# A nanobody against an AraC family regulator

The target is an AraC family transcriptional regulator from Cupriavidus.

Target sequence: MTEPPARAILYIHTVSGYCPMPLYQSDSILLEAYYFGDDSESLRLPCGSVCVGAGAILVDGIEPRQLQALRWTPDFLSFDAQGTRHRYPVSRPALVGPGQARFALL

Starting nanobody, numbered sequentially along the chain: EVQLLESGGGEVQPGGSLRLSCAASGFTVSDVRMHWYRQAPGKQREWVSTIDPSGSTRYAESVKGRFTISRDNAKNTLYLQMSSLRAEDTAVYYCARPDWRIPRAYVWGQGTLVTVKP

Co-folded model of the target and the binder:
């Protein structure tokens, strides 16, 4: 199978909020934080899509209450798309639209 | 490139105080979960304290109430205020952050030696 077509990566950035960078279809994201030794936190959140931008990751299809219940700041966001695990260092999650979350990309 | 530089270590009497600093470059301290670890002679490195981007702090039981982790975002610097120091606090102290390439790994500073005289 080939990589996603170039047009999926080059969406026009408009007021509609379309992602101008790689857009992935994924059923969930995994948020993880590592503290010390084996101590860690993780949370899997259902979602519909993940947009990896220049300074942020935008995730659509998030239930707002699930993100608002988060009591810790993630170190990593990962998701599976097209048989590949994608993992990014992130911080500072925020709700930025109906069912949309933004994570600062580190 | 990411760098962490600890300073402020030295010799101190029991019951004394020191403030350690960790000057960070290549990233913004307030965006990242930051840690202090220490390693006494002949022992494994042990966790001391953590501050996360929200400002929430955690401490090892052995230092709770005596040590305070903080940061100064304008100086991009992490601190560890140590009070009521004891002989068992003698160690090389390291600041650390997660290594974004390798889960559960850290980027470490050079360390700064704290010696509490008997």

Every structure and binding outcome here is a computational prediction, and none comes from an experiment.

## The CDR1 and CDR2 loops

Does S56R improve or worsen binding to the target? Neither; the prediction looks neutral. The binder's S56, in CDR2, has no steady contact with the target, while the longer arginine reaches the backbone of target R71 and forms a hydrogen bond. That bond may only just repay the cost of pinning down a flexible side chain. The starting sequence remains the working design.

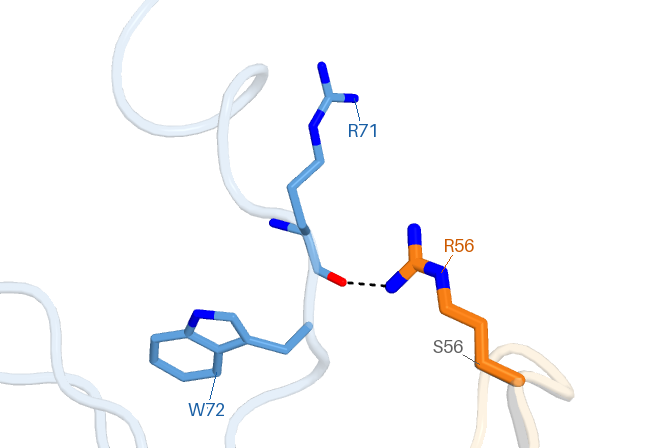
S56R beside target R71 and W72, with the old side chain in gray, the new one in orange and the target's residues in blue. Dashes in these pictures mark polar contacts in a single prediction; the text follows the consensus of the predictions, so the two can differ.

Does V32P/P53N strengthen binding? No, predicted binding gets weaker. In the working design, V32 in CDR1 grazes target L106, and P53 in CDR2 rests against target T73. The variant has no reliable pose. Adding a proline to one loop and removing one from another could reshape both, but this round cannot separate those effects. Neither change is kept.

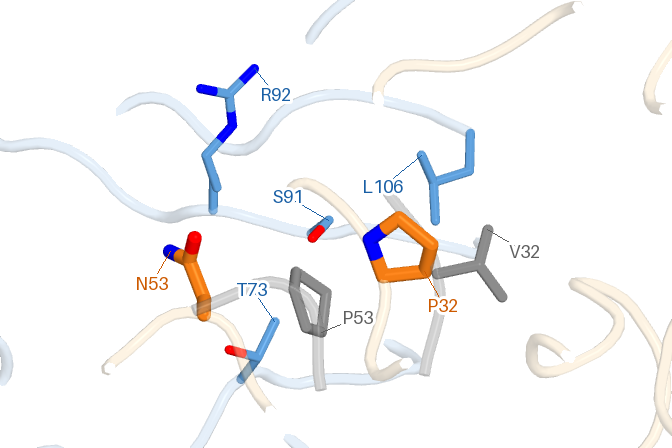
P53N and V32P with target T73, S91, R92 and L106.

What does D31N/S54Y/P103D do to binding? It is predicted to impair it, so the set is dropped. The binder's D31 forms a salt bridge with target R92, leans on L106 and hydrogen-bonds through its backbone to S91. Binder S54 brushes target T73, and P103, in CDR3, lies against target R87. The new contacts are uncertain. Asparagine lacks the charge for the salt bridge, which is one possible cost among the three changes.

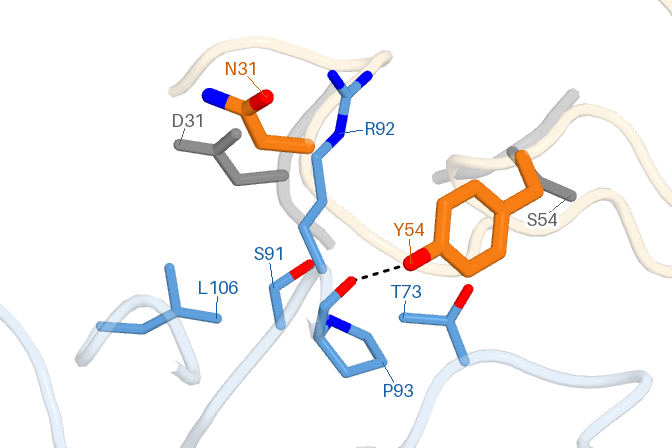
D31N and S54Y with target T73, S91, R92, P93 and L106.

## CDR3 and the target's strands

How does binding fare with V32I/W100Y? It is about unchanged in the prediction. The large ring of the binder's W100 sits against target F76, P89 and L106, a hydrophobic patch that binder V32 only skims. Both replacements are conservative, so they may preserve that packing, though the variant cannot be placed well enough to tell. The working design stays as it is.

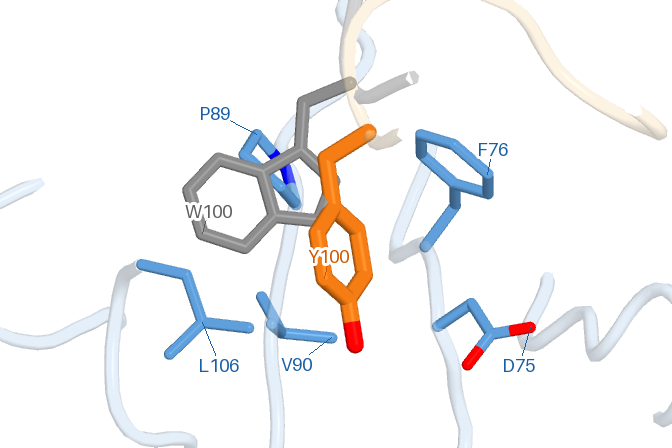
W100Y among target D75, F76, P89, V90 and L106.

Is binding better or worse with S54Y/S56R/P103D? It is predicted to be worse, and the changes are set aside. The binder's two serines make little contact to begin with, whereas its P103 packs against target R87. An aspartate near that arginine might look attractive, but no dependable pose supports a salt bridge. Since S56R is neutral alone, suspicion falls on S54Y, P103D or the combination.

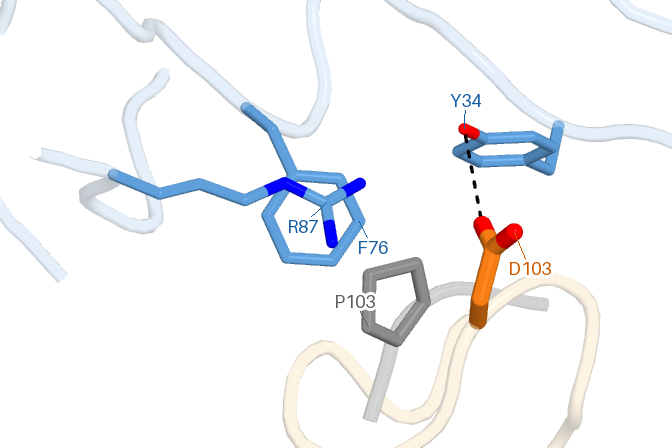
P103D beside target Y34, F76 and R87.

Does R104L make the nanobody bind more tightly? No, modelled binding weakens. R104, in the binder's CDR3, lies against the ring of target Y34. Leucine can also pack on a ring, but it is shorter, branched and uncharged, and its placement here is unresolved. The site may prefer arginine's reach or its flat, charged tip, so R104 stays.

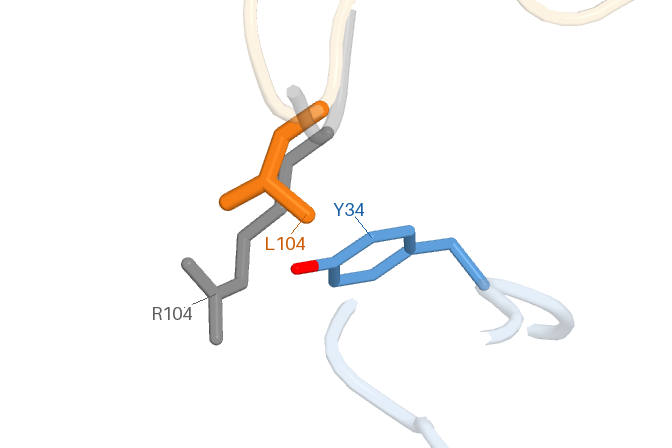
R104L next to target Y34.

## Around the target's Y35, T73 and D75

What effect does R33Y have? It impairs predicted binding. The binder's R33, in CDR1, packs against target Y35, donates a hydrogen bond to the backbone of T73 and forms a salt bridge with D75. No clear pose emerges for the tyrosine. Its ring could offer packing, but it cannot supply a positive charge, a likely reason for the loss. The arginine is retained.

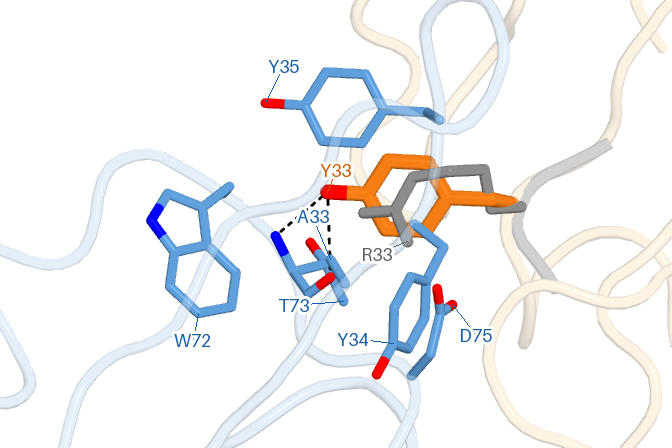
R33Y with target A33, Y34, Y35, W72, T73 and D75.

What is the outcome of V32I/R58N/R104I? Weaker computed binding, so nothing carries forward. The binder's R58, in CDR2, rests on target Y35 and pairs with the charge of D39. Its R104 meets target Y34, and its V32 is marginal. The variant's contacts are unclear, but removing either arginine could hurt, and isoleucine at 104 echoes the earlier leucine.

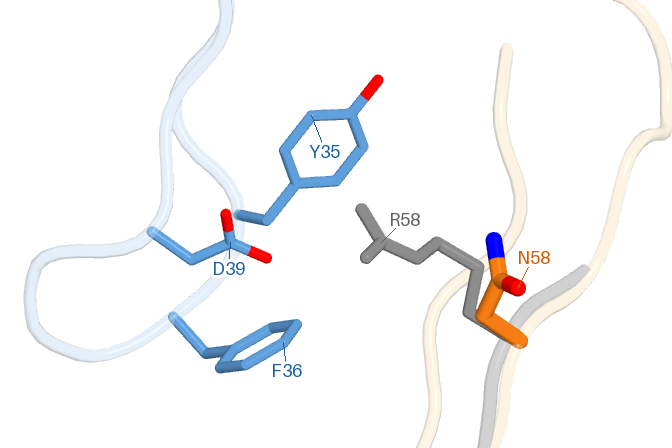
R58N near target Y35, F36 and D39, with the variant laid onto the working design's pose.

Does P53L help or hurt binding? It hurts, according to the prediction. The binder's P53 fits against target T73 while restricting the shape of CDR2. Leucine is bulkier and leaves the backbone freer, and without a trustworthy pose either could be the problem. Together with V32P/P53N, this suggests that the compact ring suits the site, and it stays.

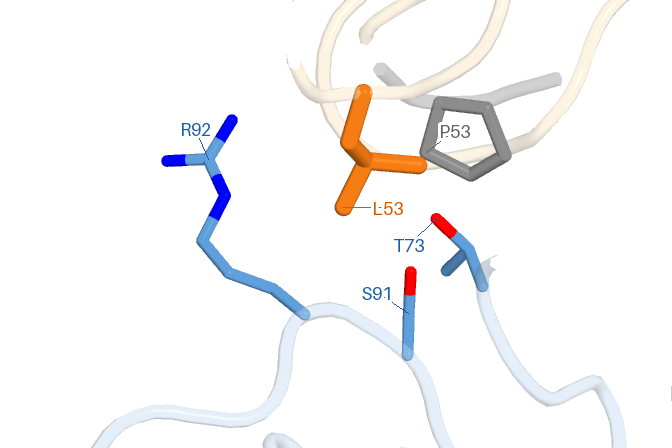
P53L beside target T73, S91 and R92.

Does R33D/P98L/Y106K strengthen the interaction? No, binding is expected to weaken. In the binder's CDR3, P98 lightly touches target D75, and Y106 hydrogen-bonds to the backbone of target Y35. Binder R33 is the salt-bridge partner of that same D75, so an aspartate could turn attraction into repulsion. With three changes and no settled pose, this remains an inference. All three are discarded.

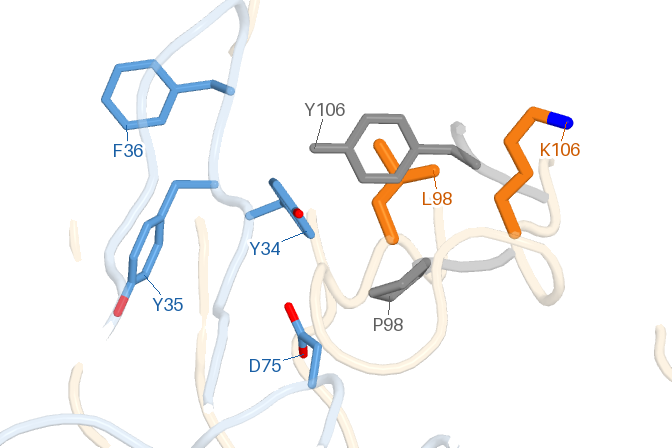
Y106K and P98L near target Y34, Y35, F36 and D75, with the variant overlaid on the working design's pose.

What does D31N/P103R do to the interaction? It impairs modelled binding, and the pair is left behind. D31N again removes the charge that pairs with target R92, while P103R puts a positive side chain where proline meets the positive target R87. Lost attraction and added repulsion are both plausible, but the variant's geometry is too uncertain to choose between them.

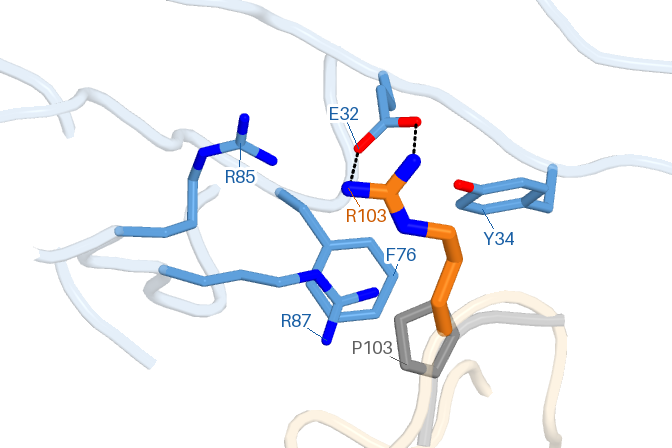
P103R with target E32, Y34, F76, R85 and R87.

How does binding come out with P53D/W100F/P103L? Impaired, in the prediction. Each change replaces a packing residue of the binder: P53 on target T73, W100 on target F76, P89 and L106, and P103 on target R87. Where the replacements sit is unresolved. Losing two prolines may loosen the loops, and the smaller ring may cover less surface. The working design is unchanged.

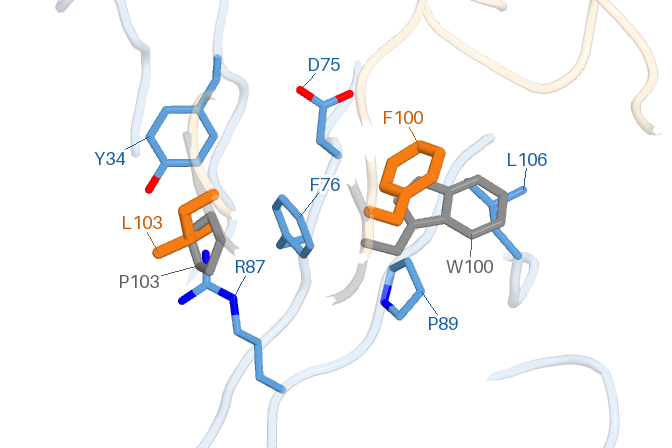
W100F and P103L with target Y34, D75, F76, R87, P89 and L106.

Does R33W improve or worsen binding? It worsens predicted binding. Tryptophan offers a broad ring, but it cannot reproduce the salt bridge from binder R33 to target D75, and it may miss the backbone of target T73. No convincing pose is found. Both aromatic replacements lose as single changes, which points to arginine's charge and shape, and R33 remains.

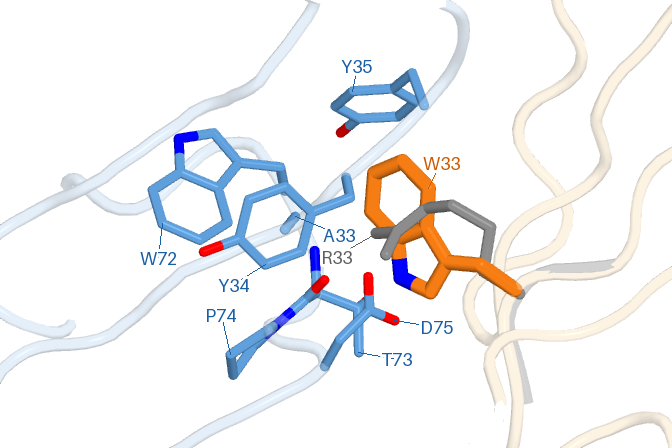
R33W near target A33, Y34, Y35, W72, T73, P74 and D75, with the variant superimposed on the working design's pose.

Does T50V/R58D tighten binding? No, computed binding gets weaker, so neither change is adopted. Both sit in the binder's CDR2, where T50 just reaches target Y35 and R58 packs on that ring while bridging to target D39. An aspartate at 58 could repel D39, although the variant has no firm placement and the valine may also contribute.

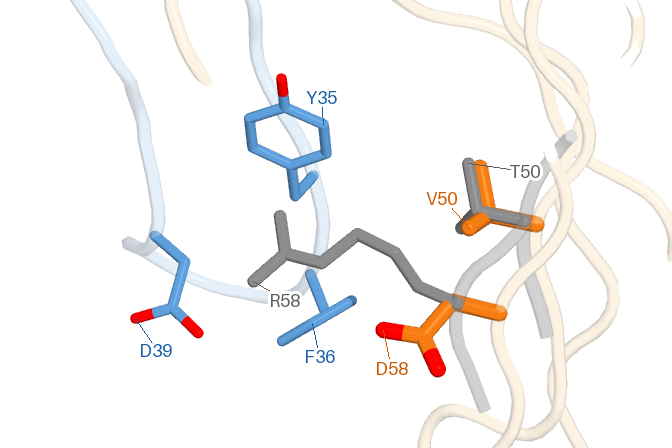
R58D and T50V beside target Y35, F36 and D39.

## The reach of CDR2 and CDR3

What does S56R/P103Y/Y106F do to binding? It enhances predicted binding, and this variant becomes the working design. Binder R56 packs on target R71 and bonds to its backbone, where serine had no steady contact. Binder Y103 keeps the proline's contact with target R87 and adds packing and hydrogen bonds to E32 and Y34. Binder F106 gives up the bond to the backbone of target Y35 and instead packs against Y34 and Y35.

Elsewhere, the binder's Y37, T50 and D52 gain packing on target F36, Y35 and T73, respectively, while its R58 loses the salt bridge to target D39. Broader aromatic packing may explain the gain, but no single change can take the credit.

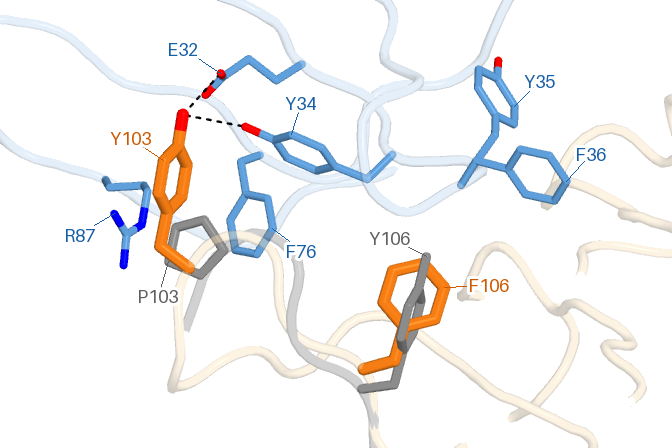
P103Y and Y106F with target E32, Y34, Y35, F36, F76 and R87.

What is the outcome of P98G/D99N? Severely impaired binding, as predicted against the new working design. The binder's P98 now packs against target D75, and its D99 grazes target F76. These modest contacts do not explain so large a drop, and the variant yields no reliable pose. The pair may hold CDR3 in a shape that a flexible glycine or a lost charge disturbs. Both original residues stay.

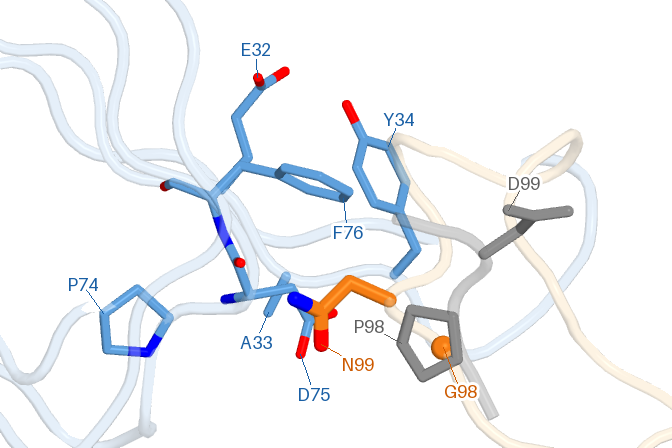
D99N and P98G near target E32, A33, Y34, P74, D75 and F76, with the variant laid onto the working design's pose.

Is binding better or worse with R58K/W100Y? It is predicted to be better, and both changes join the working design. Binder R58 was packing on target Y35, whereas K58 forms a salt bridge with target E41. Binder W100 was by now resting on target P89 and L106, and Y100 keeps those contacts while adding D75 and F76. W100Y was part of a neutral pair earlier, so the gain may come from the lysine, from the altered CDR3 around the tyrosine, or from both.

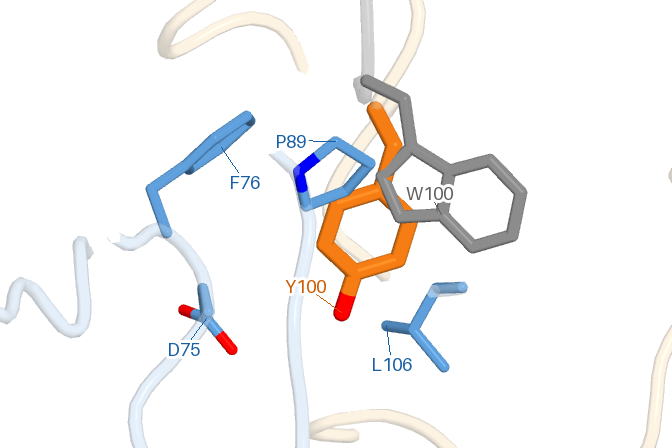
W100Y with target D75, F76, P89 and L106.

Does S54Y strengthen binding? Yes, predicted binding becomes far stronger, and the change is kept. In the working design, S54 hydrogen-bonds to target T73. Tyrosine reaches further, packing against target R92 and bonding to the backbone of P93. The binder's R33 also gains hydrogen bonds to target Y35 and the backbone of Y34, plus packing on T73. In exchange, binder T50 loses its packing on target Y35, and binder D52 its bond to the backbone of target T73.

A ring with a polar tip seems well suited to lying along an arginine and reaching the backbone beyond. S54Y also appears in two losing rounds, but both include P103D and use the starting design, so its companions or its surroundings may have masked the benefit.

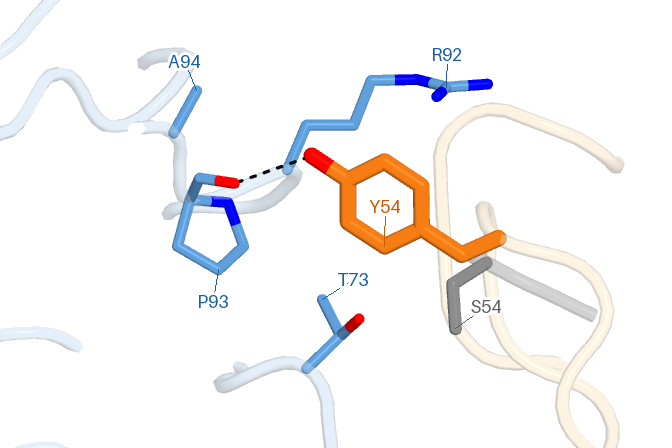
S54Y beside target T73, R92, P93 and A94.

## The whole interface

The best design carries S54Y/S56R/R58K/W100Y/P103Y/Y106F. It is predicted to bind far better than the starting nanobody, with a confidently modelled interface.

Final sequence: EVQLLESGGGEVQPGGSLRLSCAASGFTVSDVRMHWYRQAPGKQREWVSTIDPYGRTKYAESVKGRFTISRDNAKNTLYLQMSSLRAEDTAVYYCARPDYRIYRAFVWGQGTLVTVKP

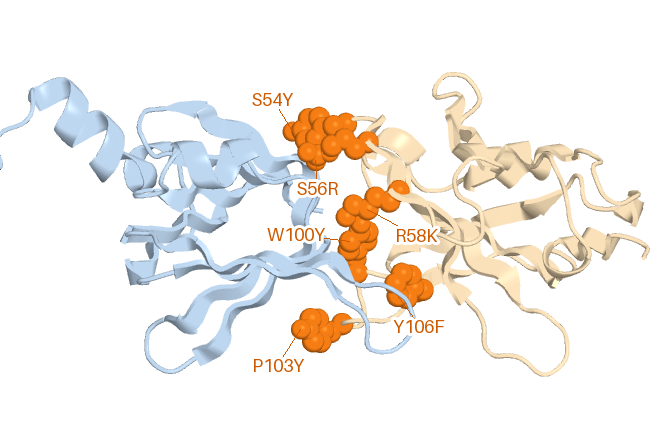
The final complex, with the target in pale blue, the binder in pale orange and the side chains that differ from the start as orange spheres.

What does this target want from a binder? The predictions favor aromatic cover for the target's Y34, Y35 and F36, supplied by the binder's F106 and H35 and by framework residues Y37, W47 and W108. They also favor tyrosines where packing surfaces and polar groups mix: binder Y54 at target R92 and P93, Y100 at target D75, P89 and L106, and Y103 at target E32, F76 and R87. Only for Y54 is the benefit isolated by a single change.

The favored design also places long, positive side chains at specific sites. Binder R33 pairs with target D75, K58 pairs with target E41, and R104 lies against target Y34. Binder R56 contacts the target's L70 to T73 loop, though it is neutral when introduced alone.

The predictions argue against aromatic replacements for the binder's R33, leucine at 104, and replacing P53 or the P98 and D99 pair. Aspartate at binder positions 33, 53, 58 or 103 appears only in losing combinations, so new negative charges there look unpromising, even though none is tested by itself.